User: What are the two sequences?

Advisor: The target, an ABM domain-containing protein from Nocardiopsaceae: MNPVALVISIRVLPGRRDAFLRGISRNAANALRHEPGCRRFDVVGDPTDENAFWVYEVFADEDALAAHRRTPHFLRWQREKAELVVPDSQVDRLGPLLVGGA

The starting nanobody: QVQLVESGGGLVQPGGSLRLSCAASGSISIISYMGWYRQAPGKQRELVAHILDDGAIDYADSVKGRFTISRDNAKNTVYLQMNSLKPEDTAVYYCNERYLEPLDVVLRIWRWKTSWGQGTQVTVSS

Folding the sequences together gives this model.
């Protein structure tokens, strides 16, 4: 089974960038530390728009992604995110990781 | 595309109980949670409780031990049992659902969406 990669685009409300980065950093750290199926969790900025981000996540398989979405830290992050991001702006694209490393 | 209808609000004395219901229709969620938020006059909307479709639950600290959220998947309905009500619980209570909406099933693209009910008033009179 190939790992799965989740490519996320998301927009943050004006004035909420620092809070967004703190919150997603906690979620990413908890995922990497406590989820054996989480292999990578990167947050990428857009140099032309300080409130636009891509998030790149890699999981061992789709079951690991499903497990991530049931963790207490994910559920807390979903609640916090509601106050920080532009409504309905998050789009997730899932695909197999065909080429890539640790 | 998801429609939520709340019911069960009303006027109650301090120490009393109410049970709120929220029925969802038209859901196409792959992953969902349902929750209750409340908004008192002049205040920001705040989370009360949410429940994932597998039963995972989170409560606001202010309601722990007094409120219980539950879900009936056969009826696609979430409930909030509110006990030991206090005047500070007075608010409009909103049900919501957060879910993945498919944009392209073949390309595996999804959008995170939130649907809200119209709200039900809970008044705890002193």
């Amino acid at each position: 089974m190939n790992p799965v990669a989740l490519v996320i685009s998301i927009r943050v409300l004006p004035g909420r960038r620092d809070a967004f980065l703190r919150g997603i950093s906690r979620n990413a750290a908890n995922a990497l530390r406590h989820e054996p199926g989480c292999r990578r969790f990167d947050v990428v900025g857009d140099p032309t728009d300080e409130n636009a981000f891509w998030v790149y996540e890699v999981f061992a398989d789709e079951d690991a992604l499903a497990a991530h979405r049931r963790t207490p830290h994910f559920l807390r992050w979903q609640r916090e995110k509601a106050e920080l991001v532009v409504p309905d702006s998050q789009v997730d694209r899932l695909g197999p990781l065909l080429v890539g490393g640790a | 595309q998801v429609q939520l209808v709340e019911s069960g609000g009303g006027l109650v004395q301090p120490g009393g109980s109410l049970r709120l219901s929220c029925a969802a229709s038209g859901s196409i969620s792959i992953i969902s949670y349902m929750g209750w938020y409340r908004q008192a006059p002049g205040k920001q909307r705040e989370l009360v409780a949410h429940i994932l479709d597998d039963g995972a639950i989170d409560y606001a600290d202010s309601v722990k031990g007094r409120f219980t959220i539950s879900r009936d998947n056969a009826k696609n309905t979430v409930y909030l049992q509110m006990n030991s009500l206090k005047p500070e619980d007075t608010a409009v209570y909103y049900c919501n659902e957060r879910y993945l909406e498919p944009l392209d099933v073949v390309l595996r693209i999804w959008r995170w969406k939130t649907s809200w009910g119209q709200g039900t008033q809970v008044t705890v009179s002193s």

User: Where do they meet?

Advisor: At target helices bearing Arg69, Arg70, Leu75 and Arg79, and along the stretch from Asp88 to Leu94, where the binder's CDR3 pairs backbone to backbone. Numbering is sequential along each chain; residues cited from 62 to 94 are the target's, and all others the binder's. Every structure, and every verdict on binding, is computed rather than measured.

User: If the starting design acquires p.Arg98Ser + p.Leu100Ile + p.Trp110Leu, which way does binding move?

Advisor: Sharply downward, in the prediction. In CDR3, Ser98 removes a positive charge near target Lys81, Ile100 remains peripheral, and Leu110 keeps the backbone bond to Asp92 while adding contact with Leu94. These contacts don't explain the drop.

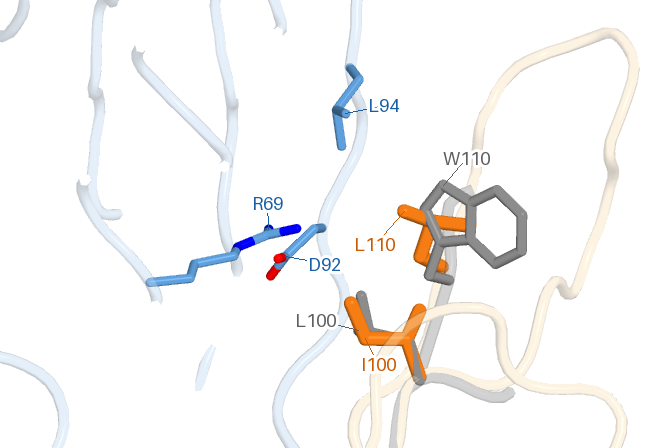
Substitutions p.Trp110Leu and p.Leu100Ile by Arg69, Asp92 and Leu94, with old side chains gray, new ones orange and target residues blue. Throughout, dashed lines are the polar contacts of just the one model drawn; some don't hold up in repeat predictions, and the text doesn't count them.

User: Is p.Tyr33Asn + p.Leu52Val + p.Leu107Val enhancing, neutral or detrimental?

Advisor: Detrimental to predicted affinity. Asn33 in CDR1 loses a light touch on target Gln78, Val52 in CDR2 trades Arg70 for Leu75, and Val107 only grazes Leu94. The smaller side chains may cover the target less well.

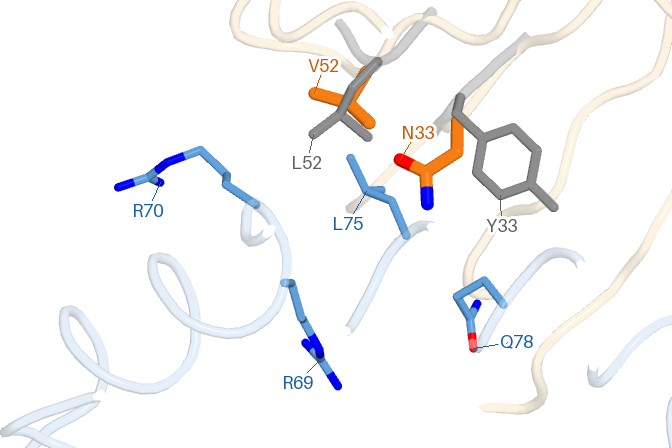
Substitutions p.Tyr33Asn and p.Leu52Val near Arg69, Arg70, Leu75 and Gln78.

User: Does p.Tyr59Phe + p.Arg98Glu + p.Ile109Leu make a weaker binder?

Advisor: Yes, it is predicted to be weaker. Phe59 no longer brushes target Arg79, while Leu109 rests on Arg93 as isoleucine does. Glu98 removes the like-charge pairing with Lys81 and hydrogen-bonds to Gln78, so the cause is unclear.

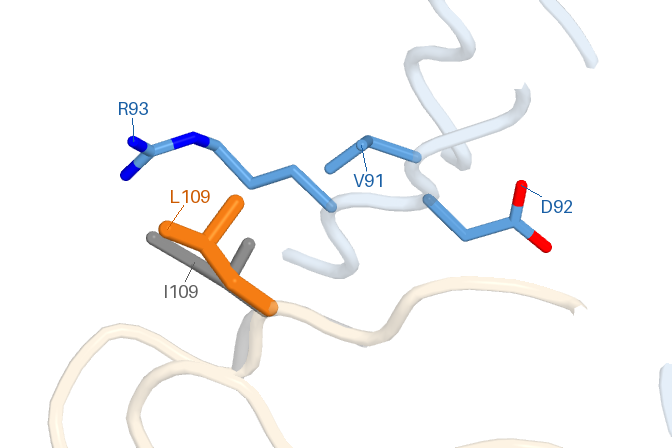
Substitution p.Ile109Leu beside Val91, Asp92 and Arg93.

User: Does p.Glu101Lys + p.Val105Ala + p.Trp110Tyr leave affinity intact?

Advisor: No, predicted affinity increases, and this becomes the working design. Positions 101 and 105 make no lasting contact before or after. Tyr110 keeps the backbone bond to target Asp92 and adds packing against Leu94. Leucine does that too in a losing variant, so the ring may matter, though no substitution is isolated.

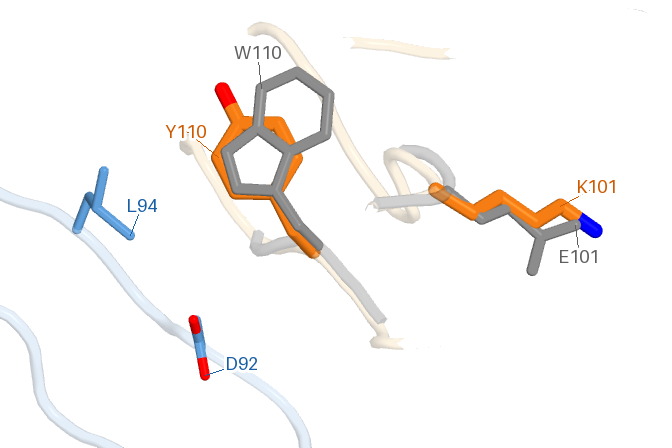
Substitutions p.Trp110Tyr and p.Glu101Lys, with Asp92 and Leu94.

User: True or false: p.Leu52Phe + p.Asp58Glu + p.Ile109Leu changes binding very little.

Advisor: False; modelled binding deteriorates. Phe52 moves from target Arg70 to Leu75, Glu58 keeps the Arg79 salt bridge but leaves Leu75, and Leu109 adds Val91. Binder Tyr33 loses the working design's contacts with Arg69 and Phe74, perhaps displaced by the bulkier CDR2.

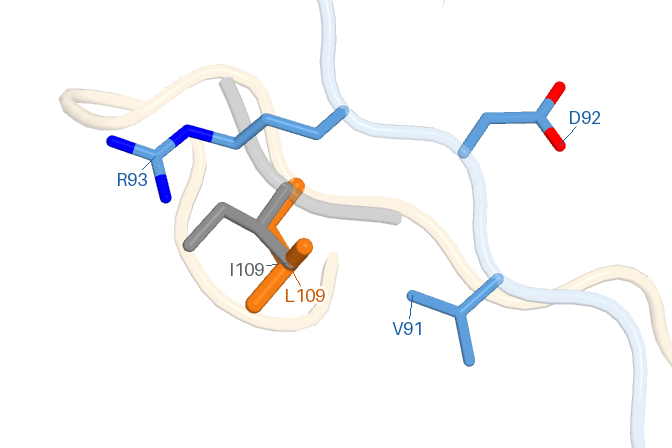
Substitution p.Ile109Leu alongside Val91, Asp92 and Arg93.

User: Which direction would binding take with p.Arg98Ile + p.Leu100Gln + p.Trp112Leu?

Advisor: Downward, the prediction says. Ile98 merely skims target Gln78, and Gln100 gains a hydrogen bond to Asp92. Leu112 stays paired with Gln90 but, lacking tryptophan's ring NH, loses its own bond to Asp92. Binder Thr114 also releases Asp88.

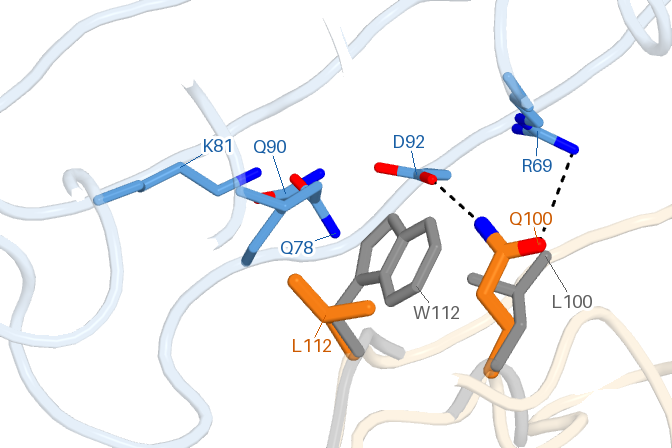
Substitutions p.Trp112Leu and p.Leu100Gln among Arg69, Gln78, Lys81, Gln90 and Asp92.

User: How would you classify p.Asp54Glu + p.Leu107Glu + p.Thr114Trp?

Advisor: Enhancing, as computed, and all three are carried forward. Trp114 retains the backbone bond to target Asp88 and spreads over Lys81, Ala82 and Pro87, plausibly burying more surface. Glu54 gives up the Arg70 salt bridge, but binder Asp53 takes it over, and Ala56 replaces Leu52 in packing there. Glu107 stays marginal.

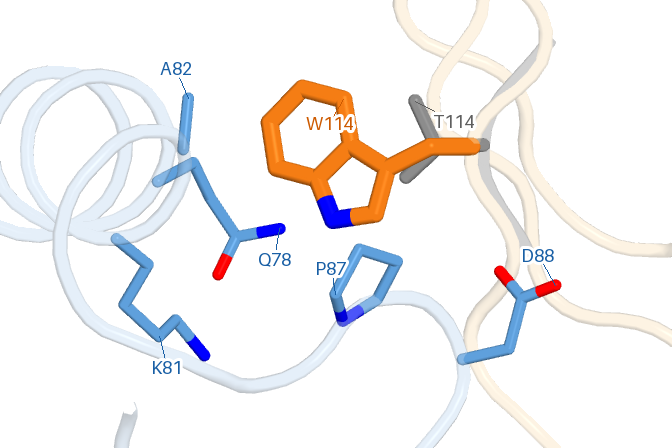
Substitution p.Thr114Trp amid Gln78, Lys81, Ala82, Pro87 and Asp88.

User: Does p.Ile30Val + p.Arg98Leu + p.Trp114Thr weaken the binder?

Advisor: No, predicted binding is about unchanged, and the working design stands. Position 30 stays off the target. Thr114 forfeits tryptophan's packing, while Leu98 exchanges a hydrogen bond to Gln90 and a like charge near Lys81 for packing on Gln78. The effects may cancel.

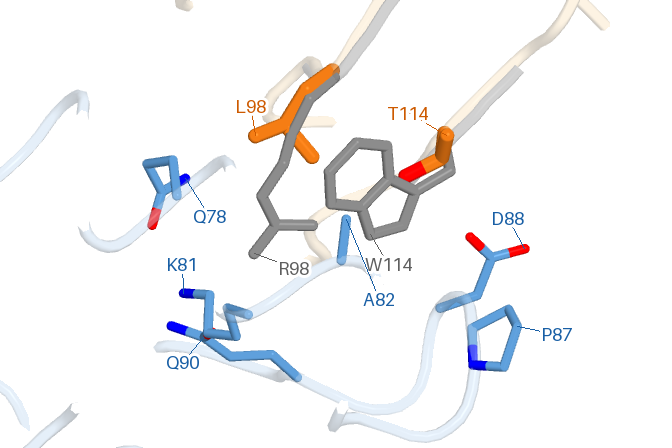
Substitutions p.Trp114Thr and p.Arg98Leu near Gln78, Lys81, Ala82, Asp88 and Gln90.

User: Does affinity survive p.Tyr33Arg + p.Leu100Ile + p.Tyr110Met?

Advisor: No, predicted affinity drops steeply, and no reliable pose emerges. The change removes Tyr33, which bonds to the target's Arg69 backbone and lies on Phe74 and Leu75, and Tyr110, which covers Leu94; Leu100 contributes little contact. Another arginine may sit badly beside these arginine-rich helices.

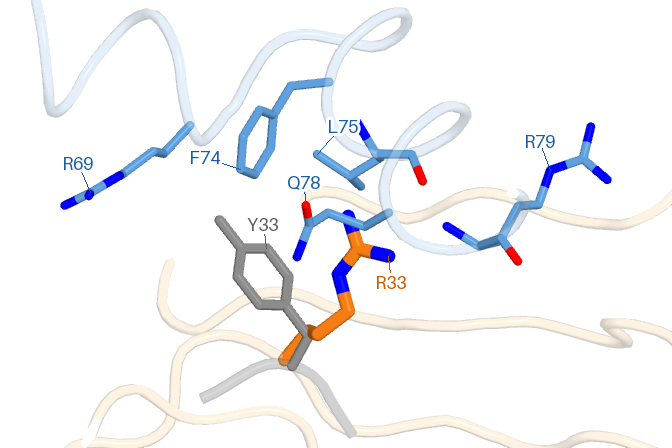
Substitution p.Tyr33Arg laid onto the earlier pose, with Arg69, Phe74, Leu75, Gln78 and Arg79.

User: True or false: p.Leu52Ser + p.Arg98Ile + p.Trp114Thr makes little difference.

Advisor: False; computed binding worsens. Thr114 again sheds its packing, but Ile98 loses the bond to target Gln90 and only brushes Gln78, perhaps compensating less than leucine. Ser52 just reaches Leu75, and the Arg70 salt bridge passes back to binder Glu54.

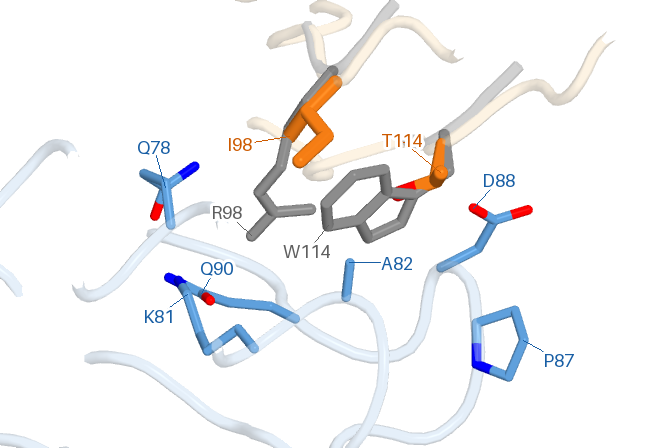
Substitutions p.Trp114Thr and p.Arg98Ile near Gln78, Lys81, Ala82, Asp88 and Gln90.

User: Suppose the working design acquires p.Pro102Val + p.Asp104Ser + p.Val106Pro. Where does binding go?

Advisor: Upward, by prediction, so these are kept. None of these CDR3 positions holds a target contact in either design, so contacts offer no explanation. Relocating a proline might help the loop present its binding strand.

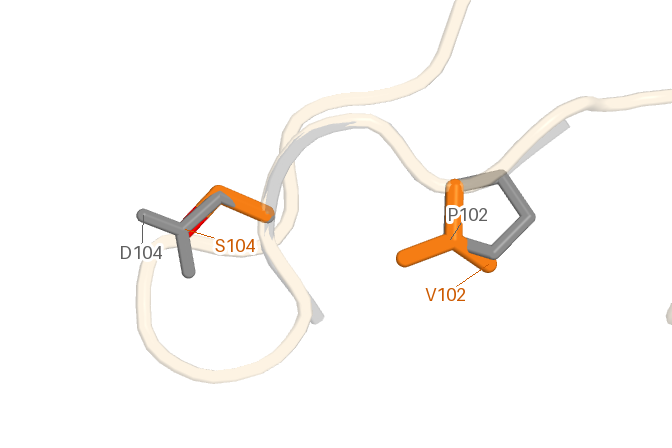
Substitutions p.Pro102Val and p.Asp104Ser, with no target residue close enough to draw.

User: Enhancing, neutral or detrimental: p.Ala56Trp + p.Arg98Gln + p.Tyr110Val?

Advisor: Strongly detrimental in the model. Trp56 leaves target Leu75 for Thr71 and Pro72, and binder His50 loses its bond to the Leu75 backbone. Gln98 bonds to Gln78 instead of Gln90. Val110 stays paired with Asp92 but no longer covers Leu94. Crowding at 56 and the missing ring are both plausible causes.

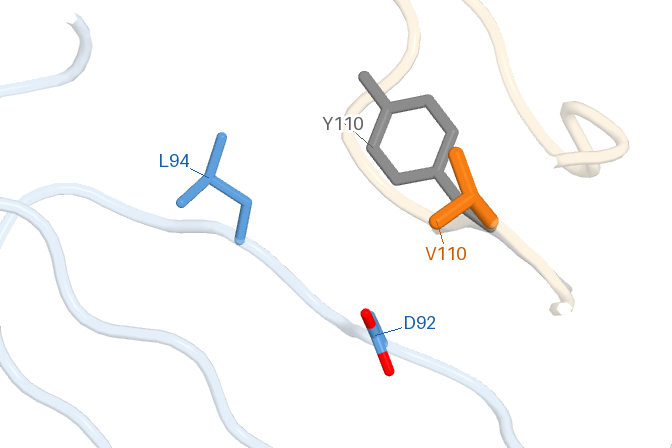
Substitution p.Tyr110Val beside Asp92 and Leu94.

User: Is the binder weaker with p.Ile30Val + p.Ile31Glu + p.Trp114Thr?

Advisor: Yes, it is expected to be. Val30 makes no contact. Glu31 in CDR1 loses isoleucine's packing on target Arg69 without forming a salt bridge, despite the opposite charge. Thr114 lets go of Ala82, and binder Arg98 loses its bond to Gln90.

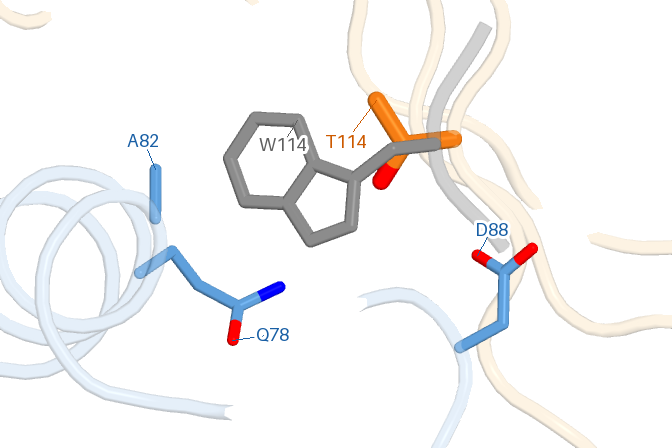
Substitution p.Trp114Thr with Gln78, Ala82 and Asp88.

User: Is affinity intact after p.Ile30Val + p.Ile31Glu + p.Arg98Leu?

Advisor: No, modelled affinity falls. Glu31 loses target Arg69 altogether, Leu98 packs against Gln78, and binder His50 detaches from Leu75 and Arg79. Val30 and Leu98 also appear in the neutral step, which casts suspicion on Glu31, though the backgrounds differ. Arginine's long hydrocarbon stem may prefer a nonpolar partner here.

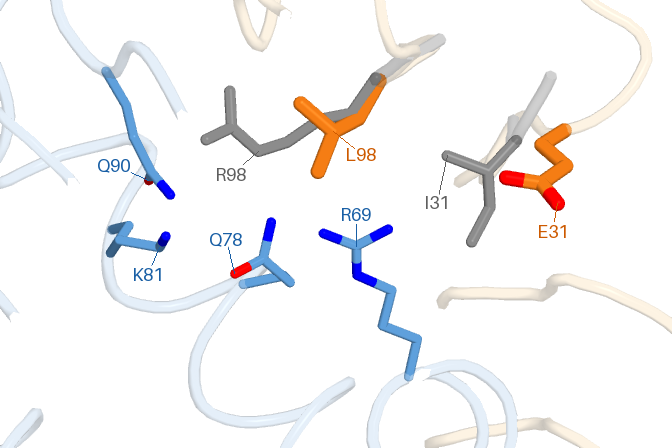
Substitutions p.Arg98Leu and p.Ile31Glu with Arg69, Gln78, Lys81 and Gln90.

User: True or false: binding hardly changes with p.Ala56Val + p.Tyr110Leu + p.Trp112Phe.

Advisor: False; predicted binding deteriorates greatly, with no trustworthy pose. Ala56 fits against target Arg70 and Leu75, where valine needs more room. Leucine removes the ring over Leu94, and phenylalanine cannot supply Trp112's hydrogen bond to Asp92. Any of these could contribute.

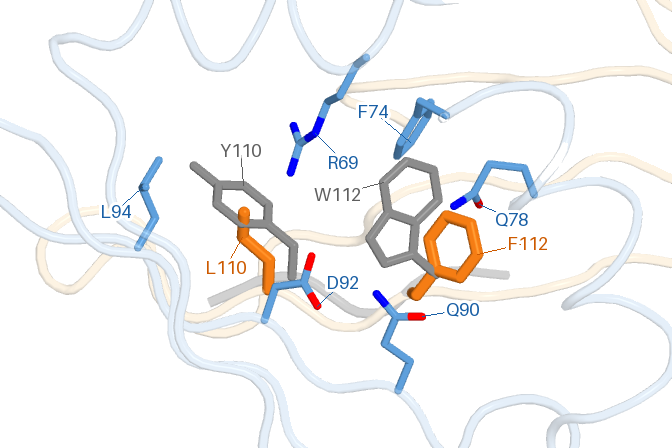
Substitutions p.Trp112Phe and p.Tyr110Leu among Arg69, Phe74, Gln90, Asp92 and Leu94.

User: Which way would p.Leu52Phe + p.Asp58Asn + p.Glu107Met move binding?

Advisor: Far downward, as modelled. Uncharged Asn58 loses the salt bridge to target Arg79, and Met107 only grazes the strand. Phe52 presses on Arg70 and Leu75, while binder Ile31 and Tyr33 lose Arg69, echoing the earlier Phe52 variant's disturbance of CDR1.

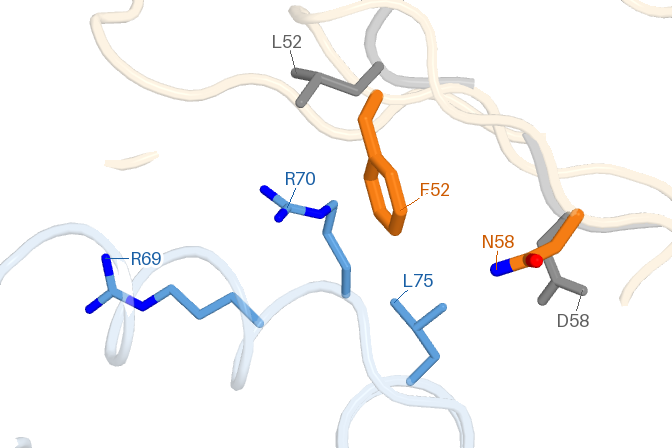
Substitutions p.Asp58Asn and p.Leu52Phe by Arg69, Arg70 and Leu75, with the old binder laid onto the new pose.

User: How does p.His50Val + p.Leu52Asp + p.Asp53His classify?

Advisor: As heavily detrimental to predicted binding. Val50 keeps target Arg79 but cannot hydrogen-bond to the Leu75 backbone, and Asp52 makes only glancing contacts. His53 loses the Arg70 salt bridge, although binder Glu54 picks it up. Ala56 and Asp58 also leave Leu75, suggesting that CDR2 loses its seat on the helix.

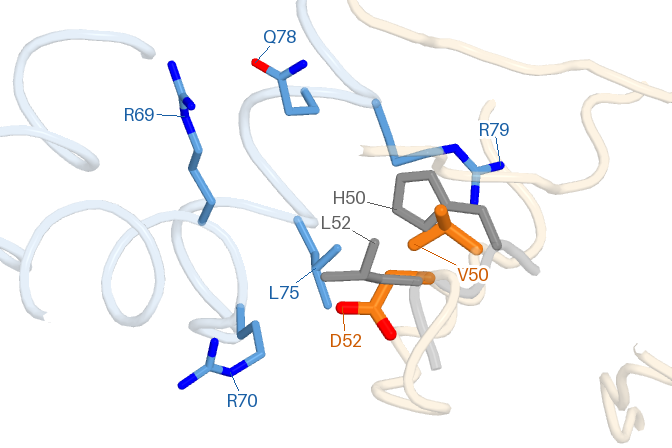
Substitutions p.His50Val and p.Leu52Asp facing Arg69, Arg70, Leu75, Gln78 and Arg79.

User: Which design comes out best?

Advisor: The one combining p.Glu101Lys + p.Val105Ala + p.Trp110Tyr, then p.Asp54Glu + p.Leu107Glu + p.Thr114Trp, then p.Pro102Val + p.Asp104Ser + p.Val106Pro. It has a confidently modelled interface and is predicted to bind far better than the start.

Its sequence: QVQLVESGGGLVQPGGSLRLSCAASGSISIISYMGWYRQAPGKQRELVAHILDEGAIDYADSVKGRFTISRDNAKNTVYLQMNSLKPEDTAVYYCNERYLKVLSAPERIYRWKWSWGQGTQVTVSS

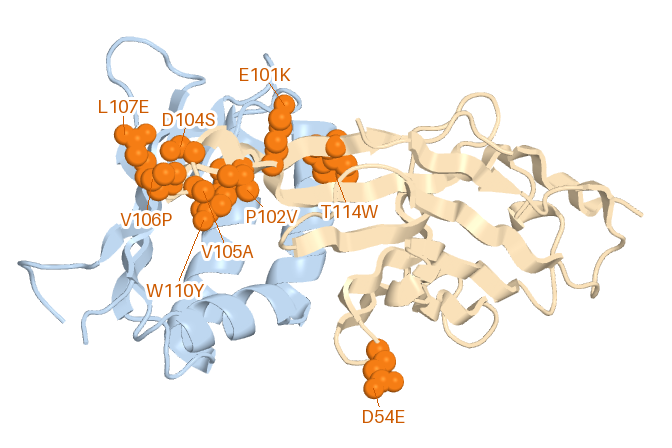
The final complex, with the target pale blue, the binder pale orange and side chains that differ from the start as orange spheres.

User: What does this target want from a binder?

Advisor: The predictions favor a CDR3 paired with the target's Gln90, Asp92 and Leu94 backbone. It carries an aromatic at 110, tryptophan at 112 to bond with Asp92, probably tryptophan at 114 over Ala82, and Arg108 and Lys113 opposite Glu62 and Asp88.

On the helices, they favor Ile31 and Tyr33 against target Arg69, His50 and a small Ala56 against Leu75, leucine at 52, and acids at 53 and 58 for Arg70 and Arg79.

They disfavor aliphatic residues at 110, bulk at 52 or 56, glutamate at 31 and loss of the charge at 58. No variant replacing Arg98 improves, despite its nearness to Lys81. Because substitutions always come in groups, each preference remains an inference.